Side-chain swaps in a nanobody against serine acetyltransferase

The target was serine acetyltransferase from Pseudomonadota: MAPVLLYRFGSITSNFKIYPLGSLFSLLNRLLFGIEISRFCKIGPGLCIPHPMGVIIGANSIGSNCIIFQGVTIGSKEIDFPVIRKLRPTIGNNVVIGAGAKILGGIYIADDTTIGANAVVTRDILEGGFTYVGIPATRLENND

The starting binder was a 112-residue nanobody (VHH): EVQLVESGGGLVQAGGSLRLSCVASGITFDDYANAWYRQPPGNERDWVATIKRDREAYADSVKGRFTVSRDNAKNTLYLQMNSLEPEDTATYYCWDPVGKIWGQGTLVTVSS

Predicted starting complex, target first:
Amino acid sequence: MAPVLLYRFGSITSNFKIYPLGSLFSLLNRLLFGIEISRFCKIGPGLCIPHPMGVIIGANSIGSNCIIFQGVTIGSKEIDFPVIRKLRPTIGNNVVIGAGAKILGGIYIADDTTIGANAVVTRDILEGGFTYVGIPATRLENND
Amino acid sequence: EVQLVESGGGLVQAGGSLRLSCVASGITFDDYANAWYRQPPGNERDWVATIKRDREAYADSVKGRFTVSRDNAKNTLYLQMNSLEPEDTATYYCWDPVGKIWGQGTLVTVSS
Repeated sequence: MAPVLLYRFGSITSNFKIYPLGSLFSLLNRLLFGIEISRFCKIGPGLCIPHPMGVIIGANSIGSNCIIFQGVTIGSKEIDFPVIRKLRPTIGNNVVIGAGAKILGGIYIADDTTIGANAVVTRDILEGGFTYVGIPATRLENND
Repeated sequence: EVQLVESGGGLVQAGGSLRLSCVASGITFDDYANAWYRQPPGNERDWVATIKRDREAYADSVKGRFTVSRDNAKNTLYLQMNSLEPEDTATYYCWDPVGKIWGQGTLVTVSS
């Protein structure tokens, strides 16, 4: 909860062009909680990060009511300075991302997706409602 | 100034077909994802179909009946709806997840 609040303050300062304060909020997140959240990521309401240690959120956007566990990395596969939003993941609503998962590249993750612990997702997930596991991540089949 | 404008909705009898169009302005459709959603009367917005590059995905309720396509030269997203059922009655919305932009919606009513 507190790391998300610091992100939202950092996002607000960027919106009002108080840029040095935005960098300070990002630094405080790293020092206090061990988490990094890009202030340019668009994050919907209800994001829950139960254990923020080692979480890096460099997505293009994250939808509503997502849950992100510890050690998750979300970002581009390539260096994108300045930020290139299409090189970063776009994550839908109600997505659960298990501990240690890596979500990389300009991919789309559909609503209601569950990503298993330590899964490596580098391909689009266009159909929601399923669980993806493994390295590389594949859909966990239900009675198939 | 970015807009998505849906058209092609209307009243149709069960078993009929409609083709919806979504024209983008201010952005160019490319190989990135675009989607169709629908909002039945009195209900929340439900996912219908998504297209990215040559890949398509559909909600179970519409598989085999609906086809999503995109013509990047015309900057237009399409939804071909066949074998329509009364349960398909909804306002249909075009969605661009990168820009987080919805269209205005086009109403589809399927009578029994």

The site consisted mostly of loops. Target Tyr108 lay against binder Ala33, Thr50 and Pro97, while binder Lys52 reached target Gly106, Asp124 and Leu126. In CDR1, Asp30 paired with Lys86 on a target helix, and Tyr32 hydrogen-bonded to target Thr90. The framework also took part, with Tyr37 bonding to target Asp111 and both Trp47 and Lys63 meeting target Glu127. Numbering runs sequentially along each chain and follows no antibody scheme.

Every structure here, and every gain or loss, was a computed estimate rather than a measurement. Each variant was made from the best design so far, called the parent, and compared with it.

1. Compared with the starting design, the variant carrying G99P showed a predicted gain in affinity. This CDR3 position only grazed target Lys42 as either glycine or proline. The new contacts arose elsewhere: binder Arg55 hydrogen-bonded to the backbone of target Asp124, and binder Val98 settled against target Lys86. Proline restricts the backbone, so it may have steadied a useful loop shape. This variant became the parent.

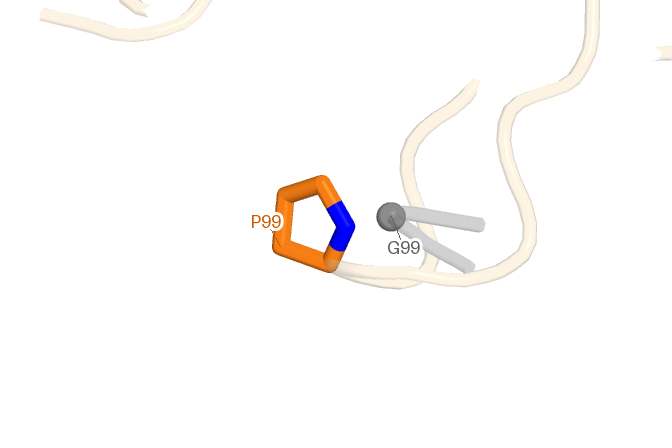
G99P, with old in gray and new in orange; target residues, blue in close-ups, are too distant to appear here. Throughout, dashed lines are the polar contacts of just the one model drawn; only those that persist from model to model count as bonds in the text.

2. With D30N/Y58N applied, binding was expected to weaken sharply. Binder Asp30 had formed a salt bridge with target Lys86, whereas Tyr58 had only brushed target Glu127. The variant could not be placed reliably on the target. Losing the charge pair was a plausible cause, but removing the aromatic ring could also have disturbed CDR2.

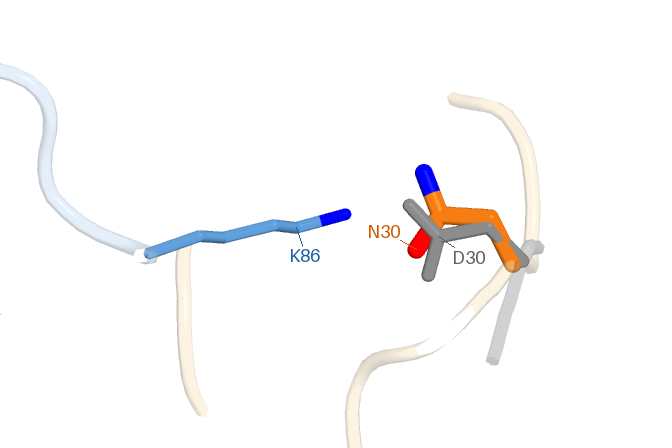
D30N beside target Lys86, with the variant laid onto the parent's pose.

3. K52R/E56T greatly weakened predicted binding. Binder Lys52 had bonded to the backbone of target Gly106, formed a salt bridge with Asp124 and rested against Asp124 and Leu126. Binder Glu56 had no lasting contact. No trustworthy complex emerged. Arginine keeps the charge, but its broader tip might not have fitted where lysine did, although this pair alone could not assign the blame.

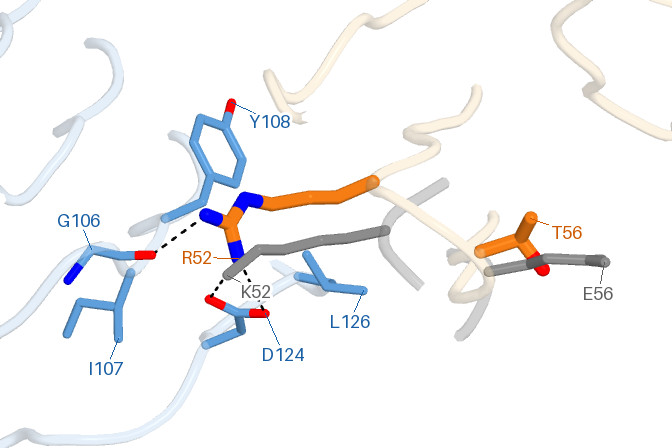
K52R/E56T with target Gly106, Ile107, Tyr108, Asp124 and Leu126.

4. Relative to the parent, the P97L variant showed a large loss of computed affinity. Binder Pro97 had nestled against target Thr90 and Tyr108, and with leucine the binding orientation became uncertain. Both residues are nonpolar, so the likelier problems were leucine's longer reach or a change in the shape of CDR3.

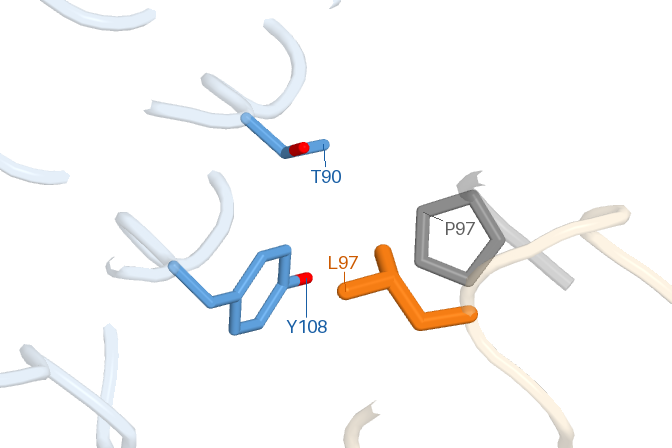
P97L with target Thr90 and Tyr108.

5. When E56T was applied alone, binding was predicted to strengthen. Where the binder's glutamate had made no stable contact, threonine lightly touched target Leu126. That hardly explained the gain, though removing a negative charge near an acidic stretch of the target may have helped. The result also pointed to K52R as the damaging swap in variant 3. E56T joined G99P in the parent.

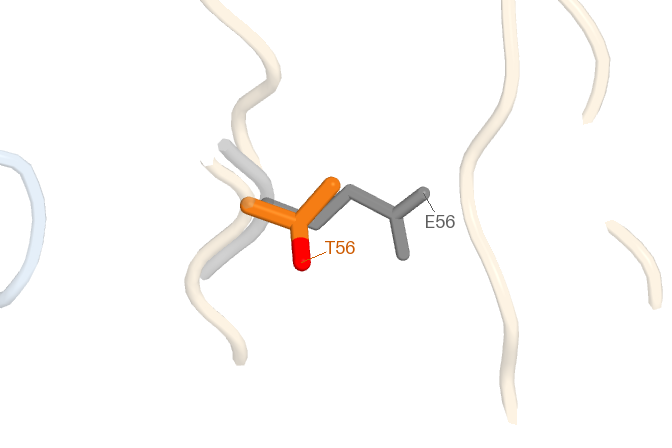
E56T, with no target residue near enough to be drawn.

6. Y32D/K52I severely weakened modelled binding. Binder Tyr32 had leaned on target Lys86 and hydrogen-bonded to Thr90, while binder Lys52 had tied together target Gly106 and Asp124. The variant had no dependable placement. Isoleucine cannot supply lysine's polar bonds and aspartate lacks tyrosine's reach, so either swap could have been responsible.

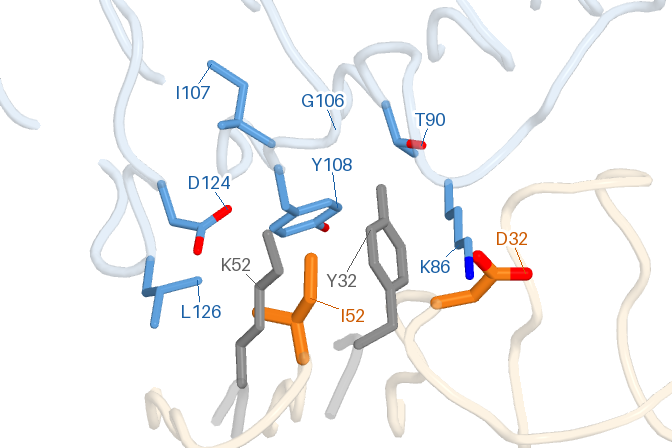
Y32D/K52I with target residues including Lys86, Thr90, Gly106 and Asp124.

7. Against the parent, the binder carrying T50I/R55V showed a steep drop in predicted affinity. Binder Thr50 had sat against target Tyr108, and binder Arg55 had bonded to the backbone of target Asp124 while lying along Leu126. No convincing bound arrangement remained. Isoleucine may have crowded the tyrosine, and valine's side chain could not replace the hydrogen bond, but the two effects were not separated.

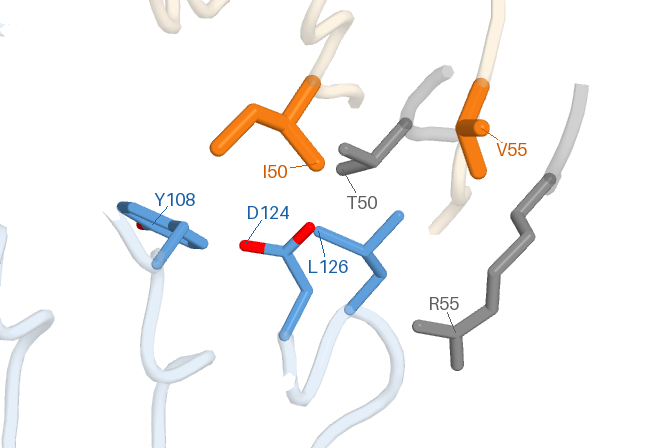
T50I/R55V with target Tyr108, Asp124 and Leu126.

8. With K52Y in place, the hold on the target was expected to weaken greatly. This swap isolated binder Lys52, and replacing it was enough to leave the complex poorly defined. Tyrosine can donate a hydrogen bond, but it is bulky and neutral. Together with the arginine result, this suggested that the spot between target Gly106 and Asp124 needed both a positive charge and a slim side chain.

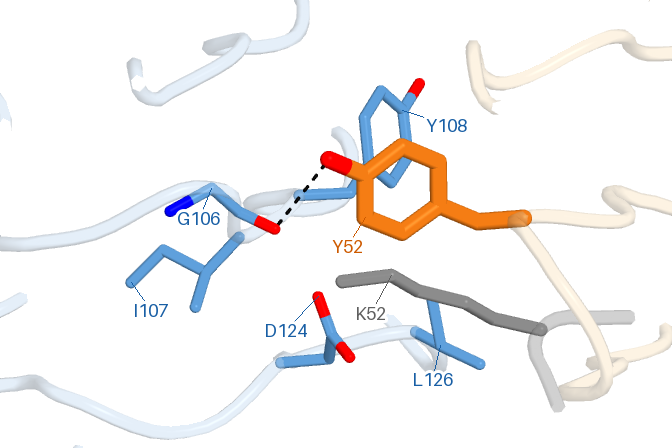
K52Y with target Gly106, Ile107, Tyr108, Asp124 and Leu126.

9. Y32A/T50V weakened predicted binding by a wide margin. Binder Ala32 lost the tyrosine's contacts with target Lys86 and Thr90, while Val50 kept target Tyr108 and added Leu126. Binder Trp95 and Pro97 gained packing, but CDR2 loosened: Lys52 left target Leu126, Ala57 left target Glu127, and Arg55 lost its bond to target Asp124. Valine is about threonine's size, so the missing hydroxyl may have mattered, though Y32A could also have contributed.

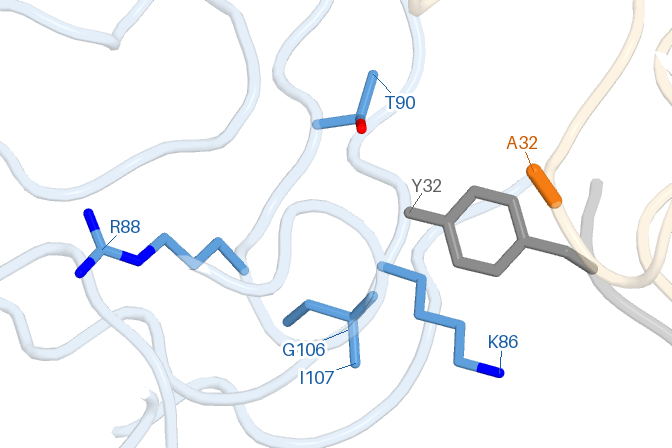
Y32A with target Lys86, Arg88, Thr90, Gly106 and Ile107.

10. Compared with the parent, the Y32N/R55S variant showed a loss of computed affinity. Binder Asn32 made no persistent contact, and Ser55 merely skimmed target Leu126, without arginine's bond to Asp124. Binder Asp30 and Val98 both let go of target Lys86, although Pro97 picked up target Thr90. The shorter side chains seemed to thin the interface in two places at once.

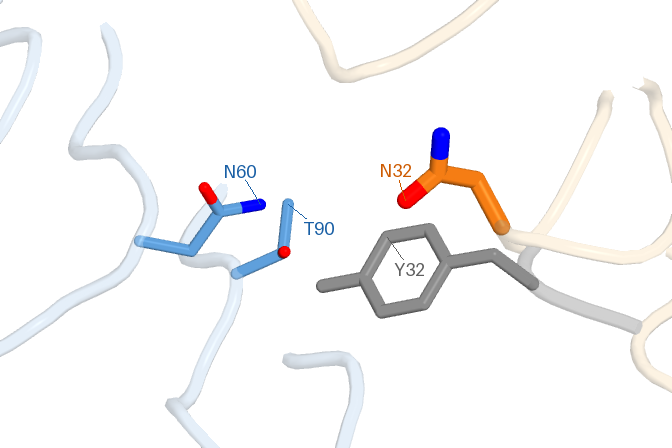
Y32N with target Asn60 and Thr90, the parent laid onto the variant's pose.

11. When K100N was applied, binding was predicted to weaken. Binder Lys100 had rested against target Lys42, whereas asparagine found no steady partner. The bond from binder Arg55 to target Asp124 also disappeared, and binder Trp95 replaced Pro97 against target Tyr108. Position 100 appeared to benefit from length, positive charge or both.

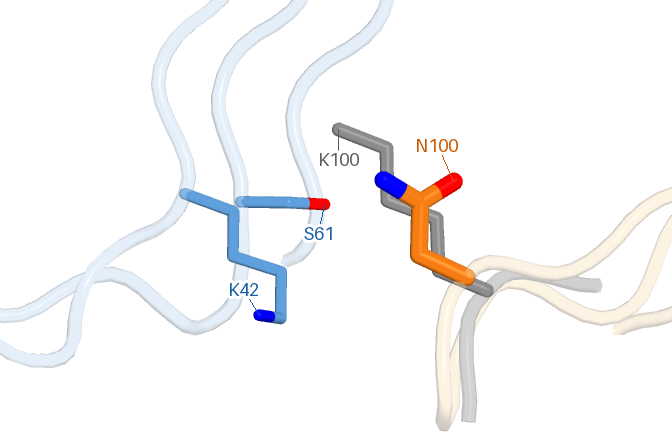
K100N with target Lys42 and Ser61.

12. K52R/R55N sharply weakened modelled binding. Both original binder residues had engaged target Asp124 and Leu126, and without them no reliable complex was obtained. This fitted the earlier sign that arginine could not stand in for Lys52, with the shortening of residue 55 as a possible extra cost.

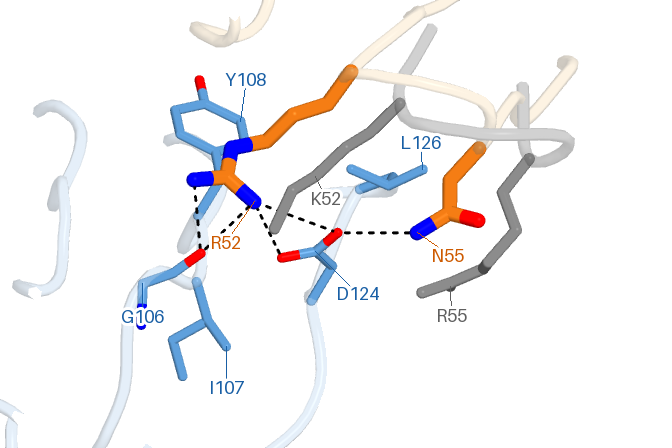
K52R/R55N with target Gly106, Ile107, Tyr108, Asp124 and Leu126.

13. Next to the parent, the binder carrying T50M/R55Y showed a large predicted loss of affinity. Its position on the target was too uncertain for new contacts to be read. Methionine may have been too long for the space beside target Tyr108, and tyrosine may have been unable to reproduce arginine's bond to the target Asp124 backbone.

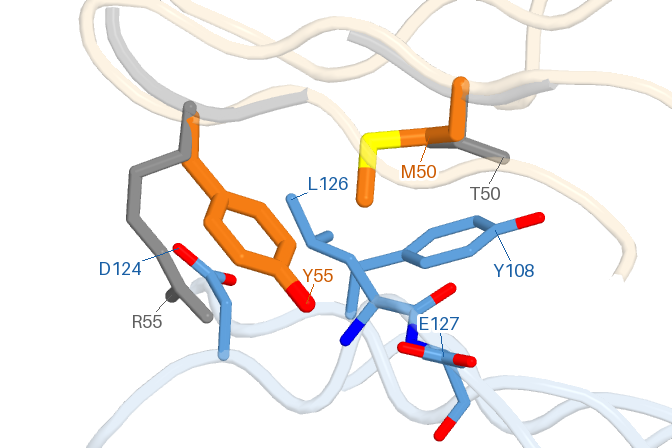
T50M/R55Y laid onto the parent's pose, with target Tyr108, Asp124, Leu126 and Glu127.

14. With P97G/K100R applied, binding was expected to strengthen greatly. Binder Arg100 exchanged lysine's contact with target Lys42 for hydrogen bonds to Ser61 and the backbone of Ile91, a job suited to arginine's several donors. Binder Pro97 had bonded through its backbone to target Asn60 and touched Tyr108, whereas glycine only grazed Asn60, Ser61 and Thr90. Binder Thr50, Trp95 and Val98 gained packing on target Leu126, Tyr108 and Asn60, respectively, while Tyr32 lost its bond to target Thr90 and Lys52 slipped off target Leu126. Glycine may have let CDR3 resettle so that arginine could reach, but neither swap was tested alone. Both were carried forward.

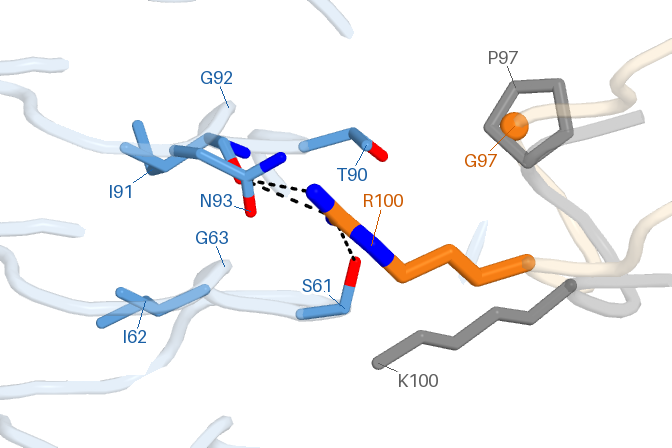
P97G/K100R with target residues including Ser61, Thr90 and Ile91.

15. A33L/T50A strongly weakened predicted binding. Binder Leu33 still met target Tyr108, but Ala50 lost that ring and only just reached Leu126, and the nanobody shifted. Binder Tyr37 switched its hydrogen bond from target Asp111 to the backbone of Leu126, which binder Trp47 now touched instead of Ala57. Binder Lys52 also lost its packing against target Asp124. Adding bulk at one position while trimming the other probably upset the fit around target Tyr108.

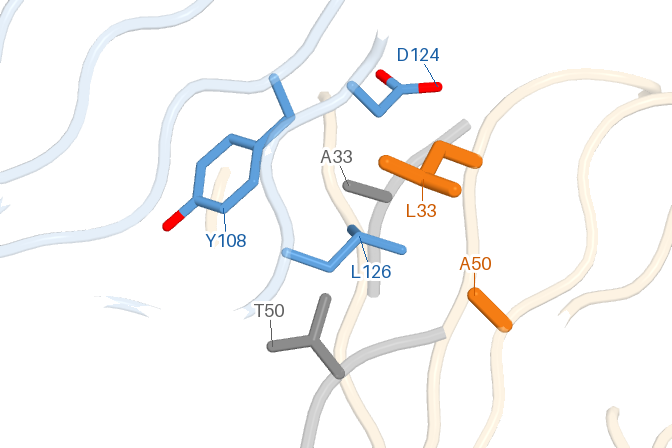
A33L/T50A with target Tyr108, Asp124 and Leu126.

16. In comparison with the parent, the Y32G/V98I variant showed a gain in predicted affinity. Binder Gly32 gave up tyrosine's contact with target Lys86, while Ile98 covered the same target residues as valine: Asn60, Arg85 and Lys86. Its extra carbon may have filled that space better, and Tyr32 may have become cheaper to remove once its hydrogen bond was gone. The contacts did not settle which swap helped. Both were kept.

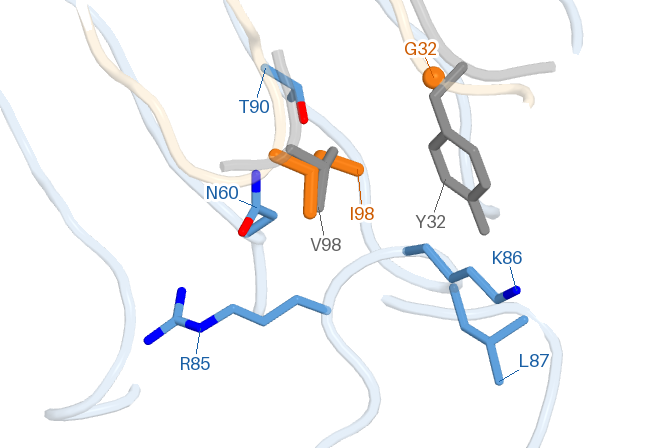
Y32G/V98I with target Asn60, Arg85, Lys86, Leu87 and Thr90.

The best design was variant 16, which carried Y32G/E56T/P97G/V98I/G99P/K100R, had a confidently modelled interface and was predicted to bind far better than the start. Its sequence was: EVQLVESGGGLVQAGGSLRLSCVASGITFDDGANAWYRQPPGNERDWVATIKRDRTAYADSVKGRFTVSRDNAKNTLYLQMNSLEPEDTATYYCWDGIPRIWGQGTLVTVSS

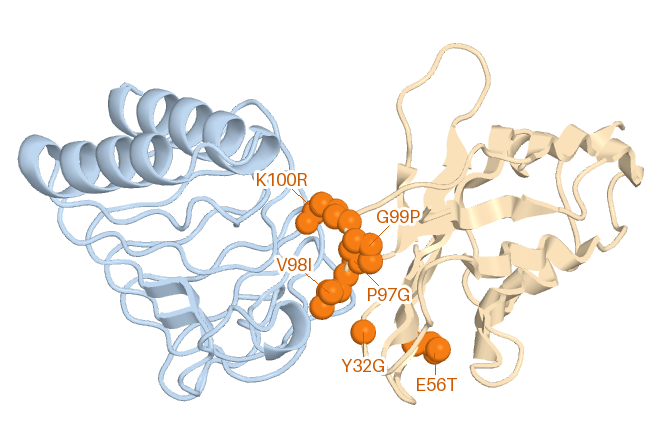
The final complex, with the target in pale blue, the binder in pale orange and side chains changed from the start as orange spheres.

For a binder to this site, the predictions most clearly favored lysine at position 52, bridging the backbone of target Gly106 and the charge of Asp124. Around target Tyr108, they favored compact Ala33 and Thr50 alongside aromatic Trp95. Binder Arg55 and Ala57 covered target Leu126, while framework Tyr37 held target Asp111, and Trp47 and Lys63 held target Glu127. Positions 33, 50 and 55 were only changed in pairs and the framework was never varied, so those preferences were less certain.

Most of the retained swaps lay in CDR3. There the predictions favored glycine at 97 together with arginine at 100 for bonding to target Ser61 and Ile91, a branched nonpolar residue at 98 against target Asn60, Arg85 and Lys86, and proline at 99. Elsewhere, neutral threonine was preferred to glutamate at 56, and the ring at 32 was dispensable in the final setting. The predictions argued against replacing Lys52, even with arginine, placing leucine at 97 or shortening residue 100 to asparagine, and more tentatively against adding bulk at 33 or 50 or giving up Arg55.